# Mutating a Minibinder Against a Putative Thioredoxin-Disulfide Reductase

The target is a putative thioredoxin-disulfide reductase from Rosoideae incertae sedis, possibly a single domain of it. Every structure and every effect below is calculated from modelled interfaces; none is measured by experiment.

Target sequence: MGEVWDLQYRVSKRRRSMALAKVQEIVSANPVVIFSERYESYSVCVKQLFFLKLGAPYKAIDLDDESDAIEIHAALAKWTGQMRLPSVFIGGKHIGDCLKTWDLHHEGKLVPLLTEAQVACPLAQVLTESPEDEFPQPTLEKRKSLE

Starting binder sequence: MDEERFEAMLEFAKEFAAHEVDVFFSRLKKISPDASEEEIIEKFLEFMKRLLPQMRPVFQLLSPEQKDRFFREIIEVMIEAFLKRVLEDRRRRR

The two are predicted to dock like this:
């Protein structure tokens, strides 16, 4: 009776410990890490902030693709105190979720954090109107290659 | 932009664009599960017209040769990602 419970407890504890170590290794090895869900709106939104607004690359870990997603999520929650995804890390430091990351951006605090982590933000100062006609539009000729 | 930095940015941009197409397709199928392929293609062209201009500020950092290569490779990746999803959708409809 207790032997089965003890075994299940030890296996679960080992899996959680392995997941935490995995998460911490990823966070330490990459200047920007986003733990996310591939199609979830806030996860997509924060990825767009980094690339489209700042030109800043990131490492995304989409829990949808991980066999240990439950353990990773639990480890993140226990480690950071944040239950929701996405969970954003810059320079090894937990930043918050999508809304917090956007708030930091609007307050002008996100770029300095990225600079500290040696992440270039080439678009941070290029916030000007560009005519839409400068970017080529898809044409029928490009569609022919699809057939 | 120096060549090493351009190569790294281009590789990331290609992964980003492929992901955006995958998200677009999945959301389209949720909203319009019975959409014809003609409708899907039309919506994809609209999506490209919205996404590609958002990369415009990056072009100000690129040489003319880099702009040309960036544009070609990004569109190619987006079309490839789209076609992959269309073919997968056809298999489900059989």

## 1. Arg27Phe and Phe82Lys

The first candidate carries two mutations, Arg27Phe in the binder's helix 1 and Phe82Lys in its helix 3. The predicted effect is negative, so the starting design remains the best design so far. Arg27 makes only slight contact with the target's Tyr39, Ser41 and Val44, while Phe82 has no lasting contact with the target. The variant's binding pose is not predicted confidently, so its new contacts are unknown. One possible reason is that Phe27 gives up a positive charge at the edge of the interface, but the pair cannot be separated.

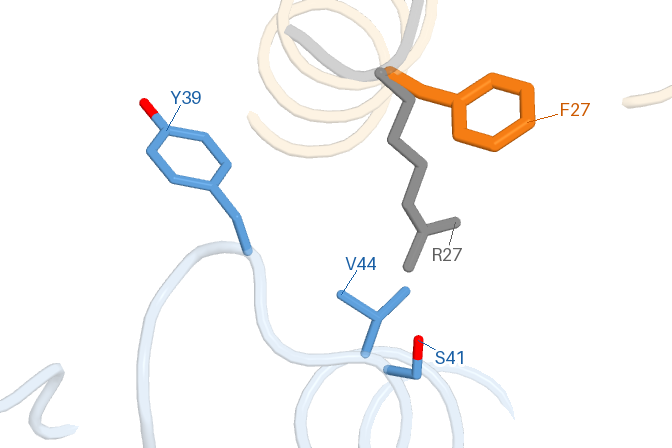
Arg27Phe laid onto the earlier pose, with the old side chain in gray, the new one in orange and the target's Tyr39, Ser41 and Val44 in blue. The close-ups each come from a single predicted structure, whose polar contacts are dashed; a bond that most other predictions lack is treated as absent in the text.

## 2. Ala13Lys and Val58Ile

Next come Ala13Lys in helix 1 and Val58Ile in helix 2. Together they are predicted to diminish binding, and neither is kept. In the best design so far, Ala13 rests against the target's Phe51 and Val58 against its Leu123, both nonpolar contacts. The model does not settle on a reliable pose for the variant. Lysine is long and charged, which probably suits a place beside Phe51 poorly; how much the gentler change at Val58 matters is not shown.

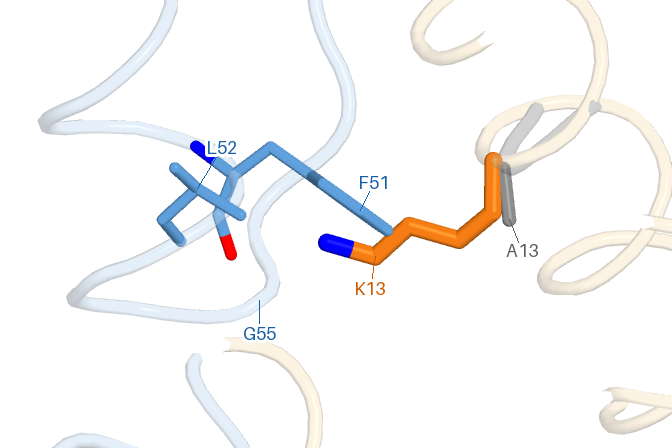
Ala13Lys laid onto the earlier pose, near the target's Phe51, Leu52 and Gly55.

## 3. Glu20Thr

This candidate has a single mutation, Glu20Thr, in helix 1. It underperforms the best design so far in silico and is set aside. Glu20 forms a hydrogen bond with the target's Gln48. Whether Thr20 recovers it cannot be said, because the new pose is uncertain. Threonine is shorter and uncharged, so the likeliest explanation is that it reaches Gln48 less well. As nothing else changes, the predicted loss belongs to this position.

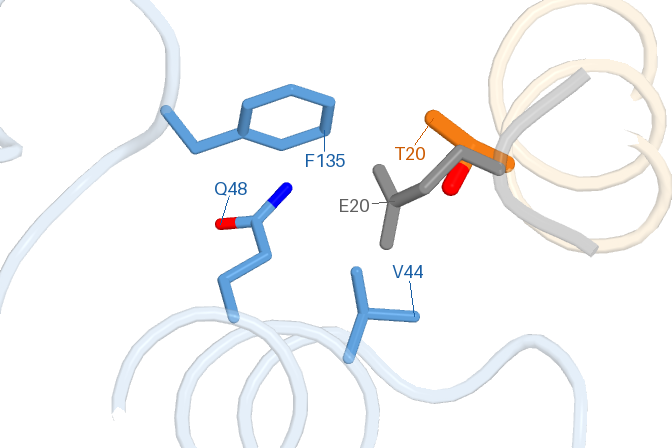
Glu20Thr, with the target's Val44, Gln48 and Phe135 nearby.

## 4. Arg56Tyr and Phe59Tyr

Two tyrosines enter helix 2 here, through Arg56Tyr and Phe59Tyr. Predicted affinity stays about level, and the best design so far is unchanged. Arg56 lies against the target's Glu132 and Phe135; Tyr56 keeps Phe135 and meets Glu134 instead of Glu132. Phe59 also touches Phe135, but Tyr59 holds no lasting contact. The contact gained and those lost may roughly offset one another, which would fit a flat result.

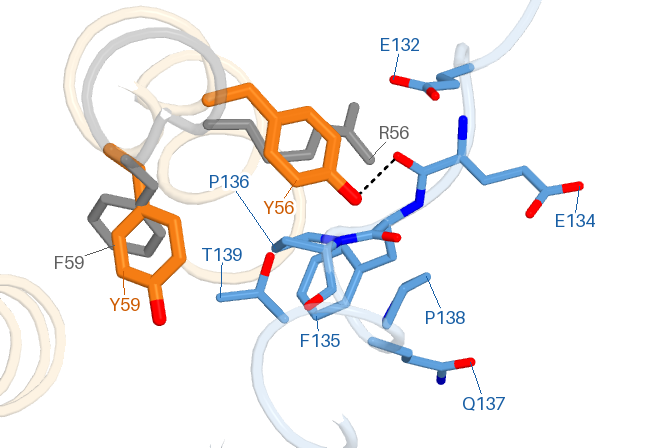
Arg56Tyr and Phe59Tyr, with the old binder laid onto the new pose and target residues Glu132 to Thr139 alongside.

## 5. Phe16Arg and Gln54Ser

Phe16Arg in helix 1 is paired with Gln54Ser in helix 2. The predicted effect is negative, and neither mutation is carried forward. Phe16 sits against the target's Gln48, Phe51 and Leu52, and Gln54 also touches that Leu52. No trustworthy pose emerges for the variant. Replacing an aromatic ring with a charged arginine beside Phe51 and Leu52 is a plausible cause, although the shorter Ser54 may contribute.

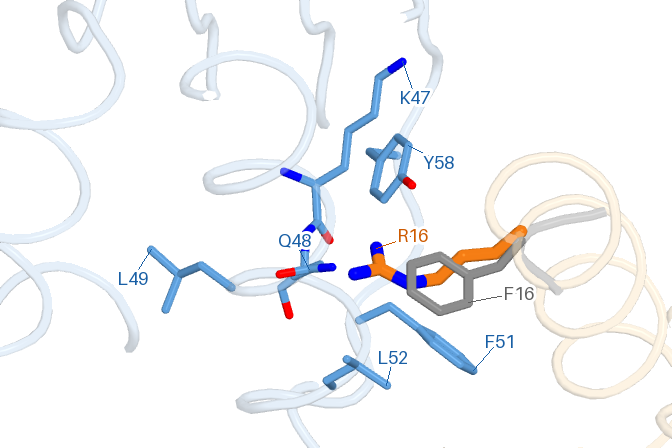
Phe16Arg laid onto the earlier pose, with the target's Gln48, Phe51 and Leu52 among its neighbors.

## 6. His19Glu

A single mutation, His19Glu, changes helix 1. Predicted affinity rises sharply, and the variant becomes the best design so far, carrying Glu19 forward. His19 lies against the target's Arg38. Glu19 keeps that contact and adds a salt bridge to the target's Lys47, though it also comes close to Asp62, which has the same negative charge. The pose shifts, and the binder's Leu52 and Pro53 lose their contacts with the target's Phe135. The new charge pairing probably outweighs these costs.

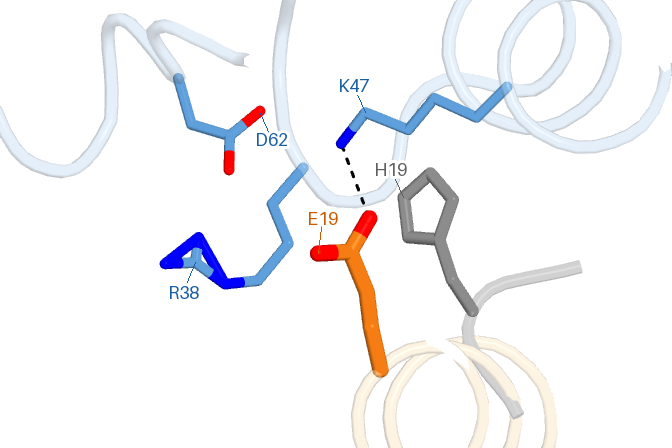
His19Glu between the target's Arg38, Lys47 and Asp62.

## 7. Phe12Ile and Val58Arg

On top of Glu19, this candidate combines Phe12Ile in helix 1 with Val58Arg in helix 2. It falls far below the best design so far in silico, and both mutations are dropped. Phe12 nestles against the target's Phe51, Pro57 and Tyr58, while Val58 now has only a light touch on Leu123. The variant's pose is too uncertain to reveal replacement contacts. Losing the ring at position 12 and placing a charge at position 58 could both hurt; the pair does not tell them apart.

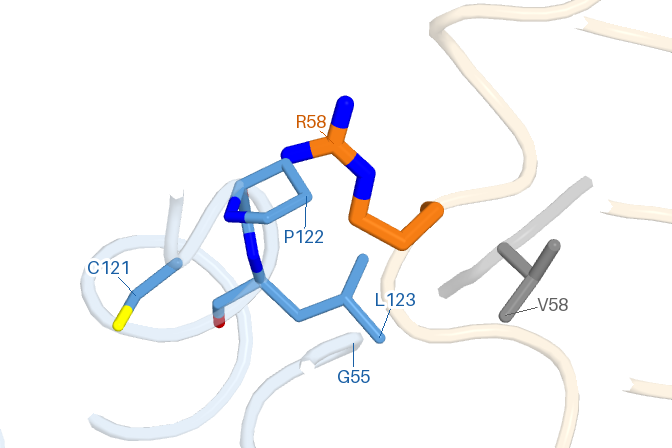
Val58Arg laid onto the earlier pose, near the target's Gly55, Cys121, Pro122 and Leu123.

## 8. Arg50Gln and Leu61Tyr

Both mutations, Arg50Gln and Leu61Tyr, fall in helix 2. They are predicted to diminish binding greatly, leaving the best design so far as it was. Arg50 has no lasting contact with the target, whereas Leu61 packs against its Pro122. The new arrangement is not modelled with confidence. Tyrosine is bulkier than leucine and adds a polar hydroxyl, so it may fit poorly beside Pro122, but Arg50Gln is not ruled out as a contributor.

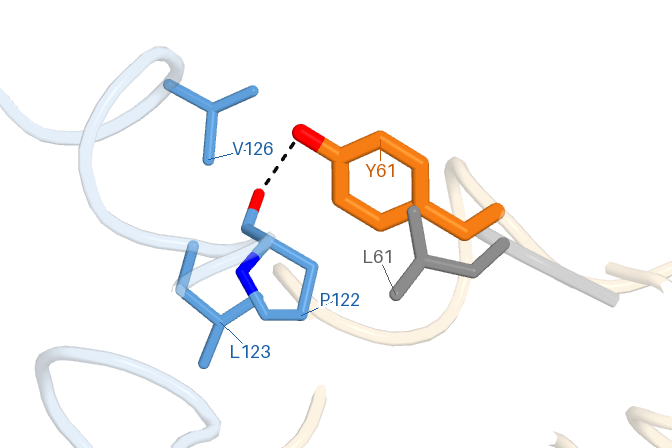
Leu61Tyr, with the target's Pro122, Leu123 and Val126.

## 9. Phe12Met and Asp22Arg

Position 12 changes again, this time through Phe12Met, alongside Asp22Arg; both are in helix 1. Predicted affinity falls steeply, and the candidate is rejected. Phe12 contacts the target's Phe51, Pro57 and Tyr58, and Asp22 rests on its Tyr39. What replaces these contacts is unclear from the model. Methionine is nonpolar but lacks an aromatic ring, which may matter among these neighbors. Asp22Arg also reverses a charge, so the blame cannot be assigned.

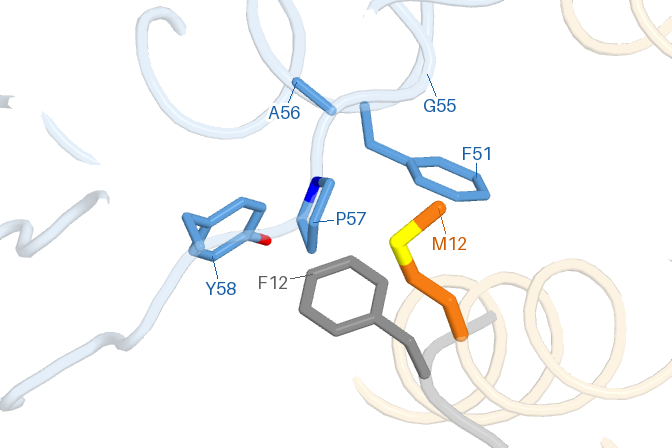
Phe12Met beside the target's Phe51, Pro57 and Tyr58, with Gly55 and Ala56 also drawn.

## 10. Phe12Tyr

Here Phe12Tyr is the only mutation, and it preserves the aromatic ring. Even so, the variant is predicted to bind far more weakly than the best design so far, which stays in place. The original ring rests against the target's Phe51, Pro57 and Tyr58; the variant yields no dependable pose. The main difference is tyrosine's added hydroxyl, so an extra polar group may be unwelcome in this largely nonpolar spot. An aromatic ring alone does not appear to be enough.

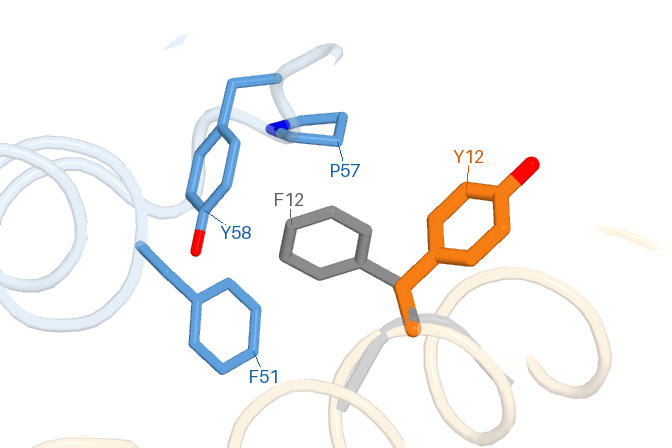
Phe12Tyr laid onto the earlier pose, facing the target's Phe51, Pro57 and Tyr58.

## 11. Phe12Gln

Phe12Gln, again alone, puts a polar, non-aromatic side chain at the same place in helix 1. The predicted effect is strongly negative, and Phe12 is retained. The contacts at stake are once more the target's Phe51, Pro57 and Tyr58, and the model cannot place the variant reliably. Glutamine offers neither phenylalanine's ring nor its nonpolar character, a likely reason for the loss.

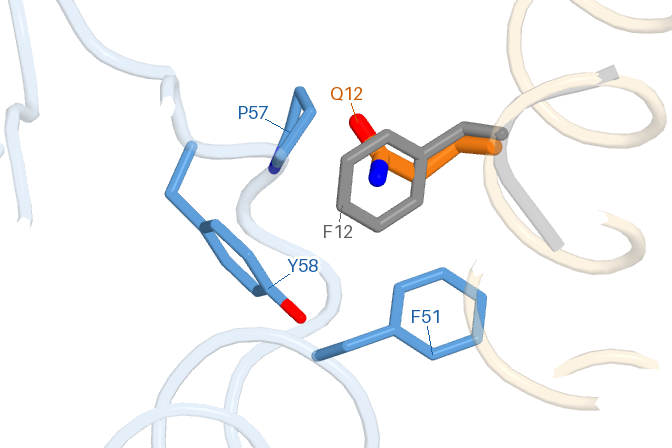
Phe12Gln laid onto the earlier pose, with the target's Phe51, Pro57 and Tyr58.

## 12. Val58Phe

In helix 2, Val58Phe is tested by itself. It underperforms the best design so far by a wide margin in silico, so Val58 stays. Valine makes only light contact with the target's Leu123, and the variant's own contacts remain unresolved. Phenylalanine is nonpolar too, so polarity is not the obvious problem; its greater bulk is. There may be little spare room here, a reading that also fits the larger isoleucine and arginine tried earlier in pairs.

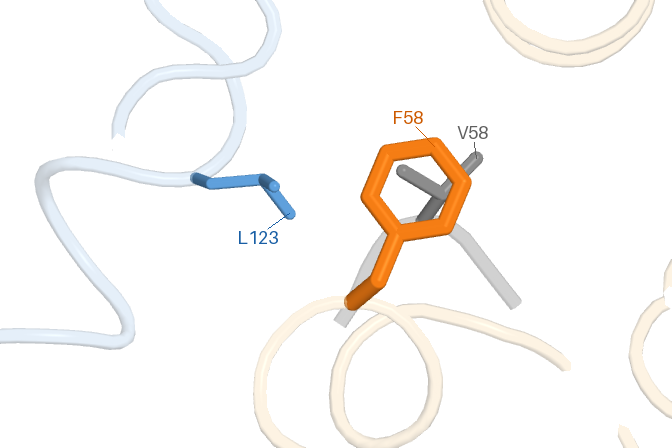
Val58Phe, with the target's Leu123.

## 13. Phe12Leu and Val23Ala

Phe12Leu and Val23Ala both alter helix 1. Predicted affinity drops heavily, and neither mutation is adopted. Phe12 holds its place against the target's Phe51, Pro57 and Tyr58, while Val23 packs on Tyr39 and Val44. No pose for the variant can be relied on. Both replacements are nonpolar but smaller, so reduced contact is a reasonable guess; the share due to each is unknown.

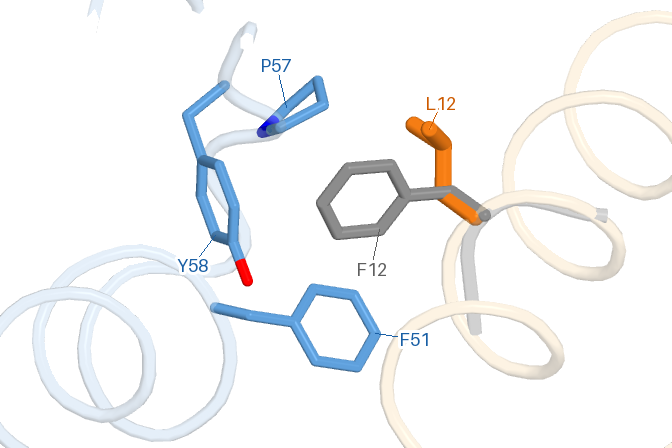
Phe12Leu laid onto the earlier pose, near the target's Phe51, Pro57 and Tyr58.

## 14. Ser26His and Glu42Ala

This candidate joins Ser26His in helix 1 to Glu42Ala in helix 2. It outperforms the best design so far in silico and replaces it, so His26 and Ala42 join Glu19. Position 26 touches the target's Tyr39 both before and after, while position 42 has no lasting contact in either case. Histidine is larger than serine and aromatic, which could strengthen the contact with Tyr39. Still, the gain belongs to the pair, since neither mutation is tested alone.

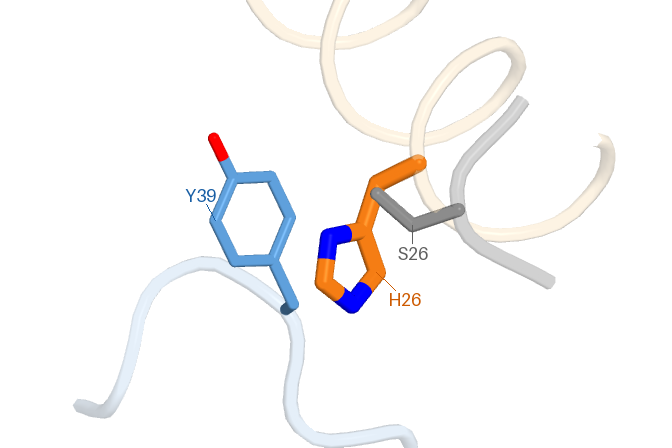
Ser26His against the target's Tyr39.

## 15. Phe12Ser and Pro57Leu

Phe12Ser in helix 1 comes with Pro57Leu in helix 2. The pair is predicted to diminish binding severely, and the best design so far stands. This time the contacts are visible. Ser12 keeps only a faint touch on the target's Phe51 and loses its Pro57 and Tyr58. The binder's own residue 57 contacts the target's Leu123 as either proline or leucine, and the binder's Met55 gains a contact with Phe51. The small, polar serine probably leaves much of the site at position 12 unfilled.

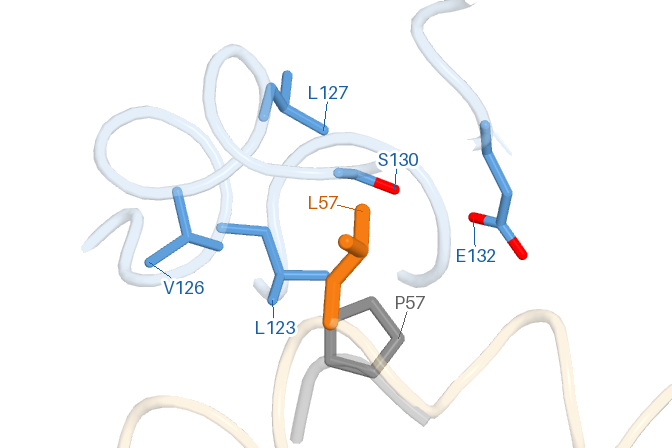
Pro57Leu in the binder, with the target's Leu123, Val126, Leu127, Ser130 and Glu132.

## 16. Arg5Ala and Pro53Ser

Arg5Ala, in helix 1, and Pro53Ser, in helix 2, are introduced together. The predicted effect is positive, making this the best design so far, with Ala5 and Ser53 carried forward. Neither position has lasting contact with the target before or after the change. The contacts therefore offer no explanation, and the improvement cannot be divided between the two mutations.

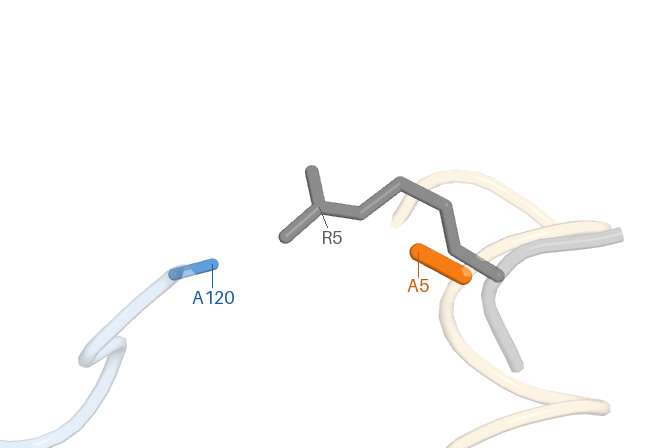
Arg5Ala, with the target's Ala120 as the nearby residue.

## 17. Phe25Met

Phe25Met is a lone mutation in helix 1. Predicted affinity is essentially unchanged, and the best design so far keeps Phe25. Neither side chain has lasting contact with the target. The pose does shift, and the binder's Gln60 gains a contact with the target's Val126, yet this brings no clear predicted benefit. A nonpolar swap away from the interface may simply matter little.

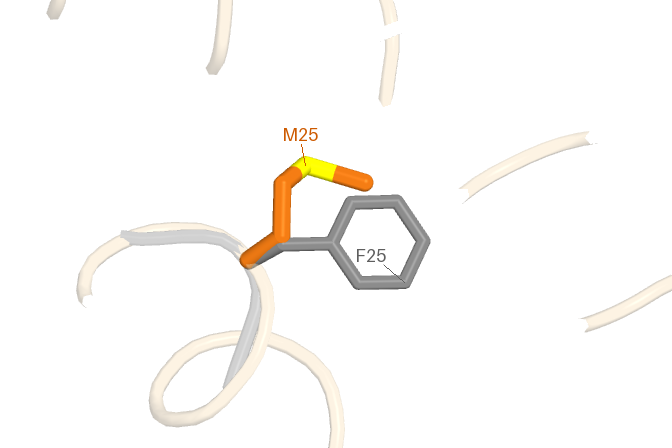
Phe25Met, with the old binder laid onto the new pose and no target residue close enough to draw.

## The best design overall

The best design overall is the one reached with Arg5Ala and Pro53Ser, which also carries His19Glu, Ser26His and Glu42Ala. Its predicted affinity is far better than that of the starting design, and its interface is modelled with confidence.

Final binder sequence: MDEEAFEAMLEFAKEFAAEEVDVFFHRLKKISPDASEEEIIAKFLEFMKRLLSQMRPVFQLLSPEQKDRFFREIIEVMIEAFLKRVLEDRRRRR

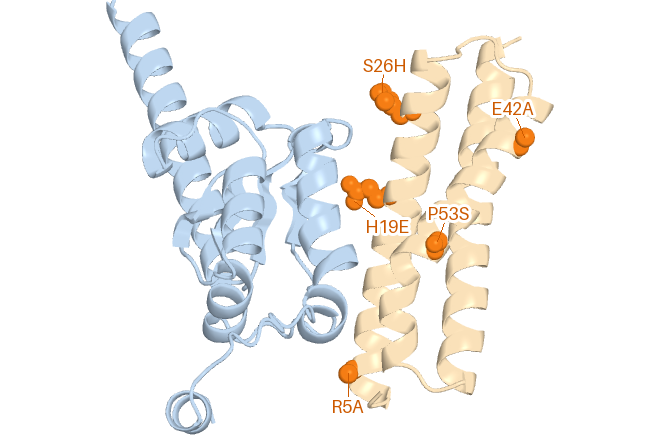
The final complex, with the target in pale blue, the binder in pale orange and the side chains that differ from the start as orange spheres.

## What this target wants from a binder

The predictions favor a nonpolar core flanked by well-placed polar contacts. Phe12 is the clearest requirement: against the target's Phe51, Pro57 and Tyr58, all seven replacements accompany a large predicted loss, with tyrosine and glutamine doing so alone. Nearby, Ala13 and Phe16 also meet Phe51, and the predictions advise against lysine and arginine there, though both were tested in pairs.

On helix 2, Val58 and Leu61 contact Leu123 and Pro122. A compact nonpolar side chain is favored at 58, where phenylalanine alone does badly. Leucine looks preferable to tyrosine at 61, with the doubt that Arg50 changed too.

Around this core, a negative charge at position 19 can pair with the target's Lys47, and Glu20 is worth keeping for its hydrogen bond to Gln48. Histidine at 26 is a reasonable choice beside Tyr39, although its benefit is not isolated. Above all, the predictions favor avoiding polar or charged groups in the nonpolar core, and extra bulk at position 58.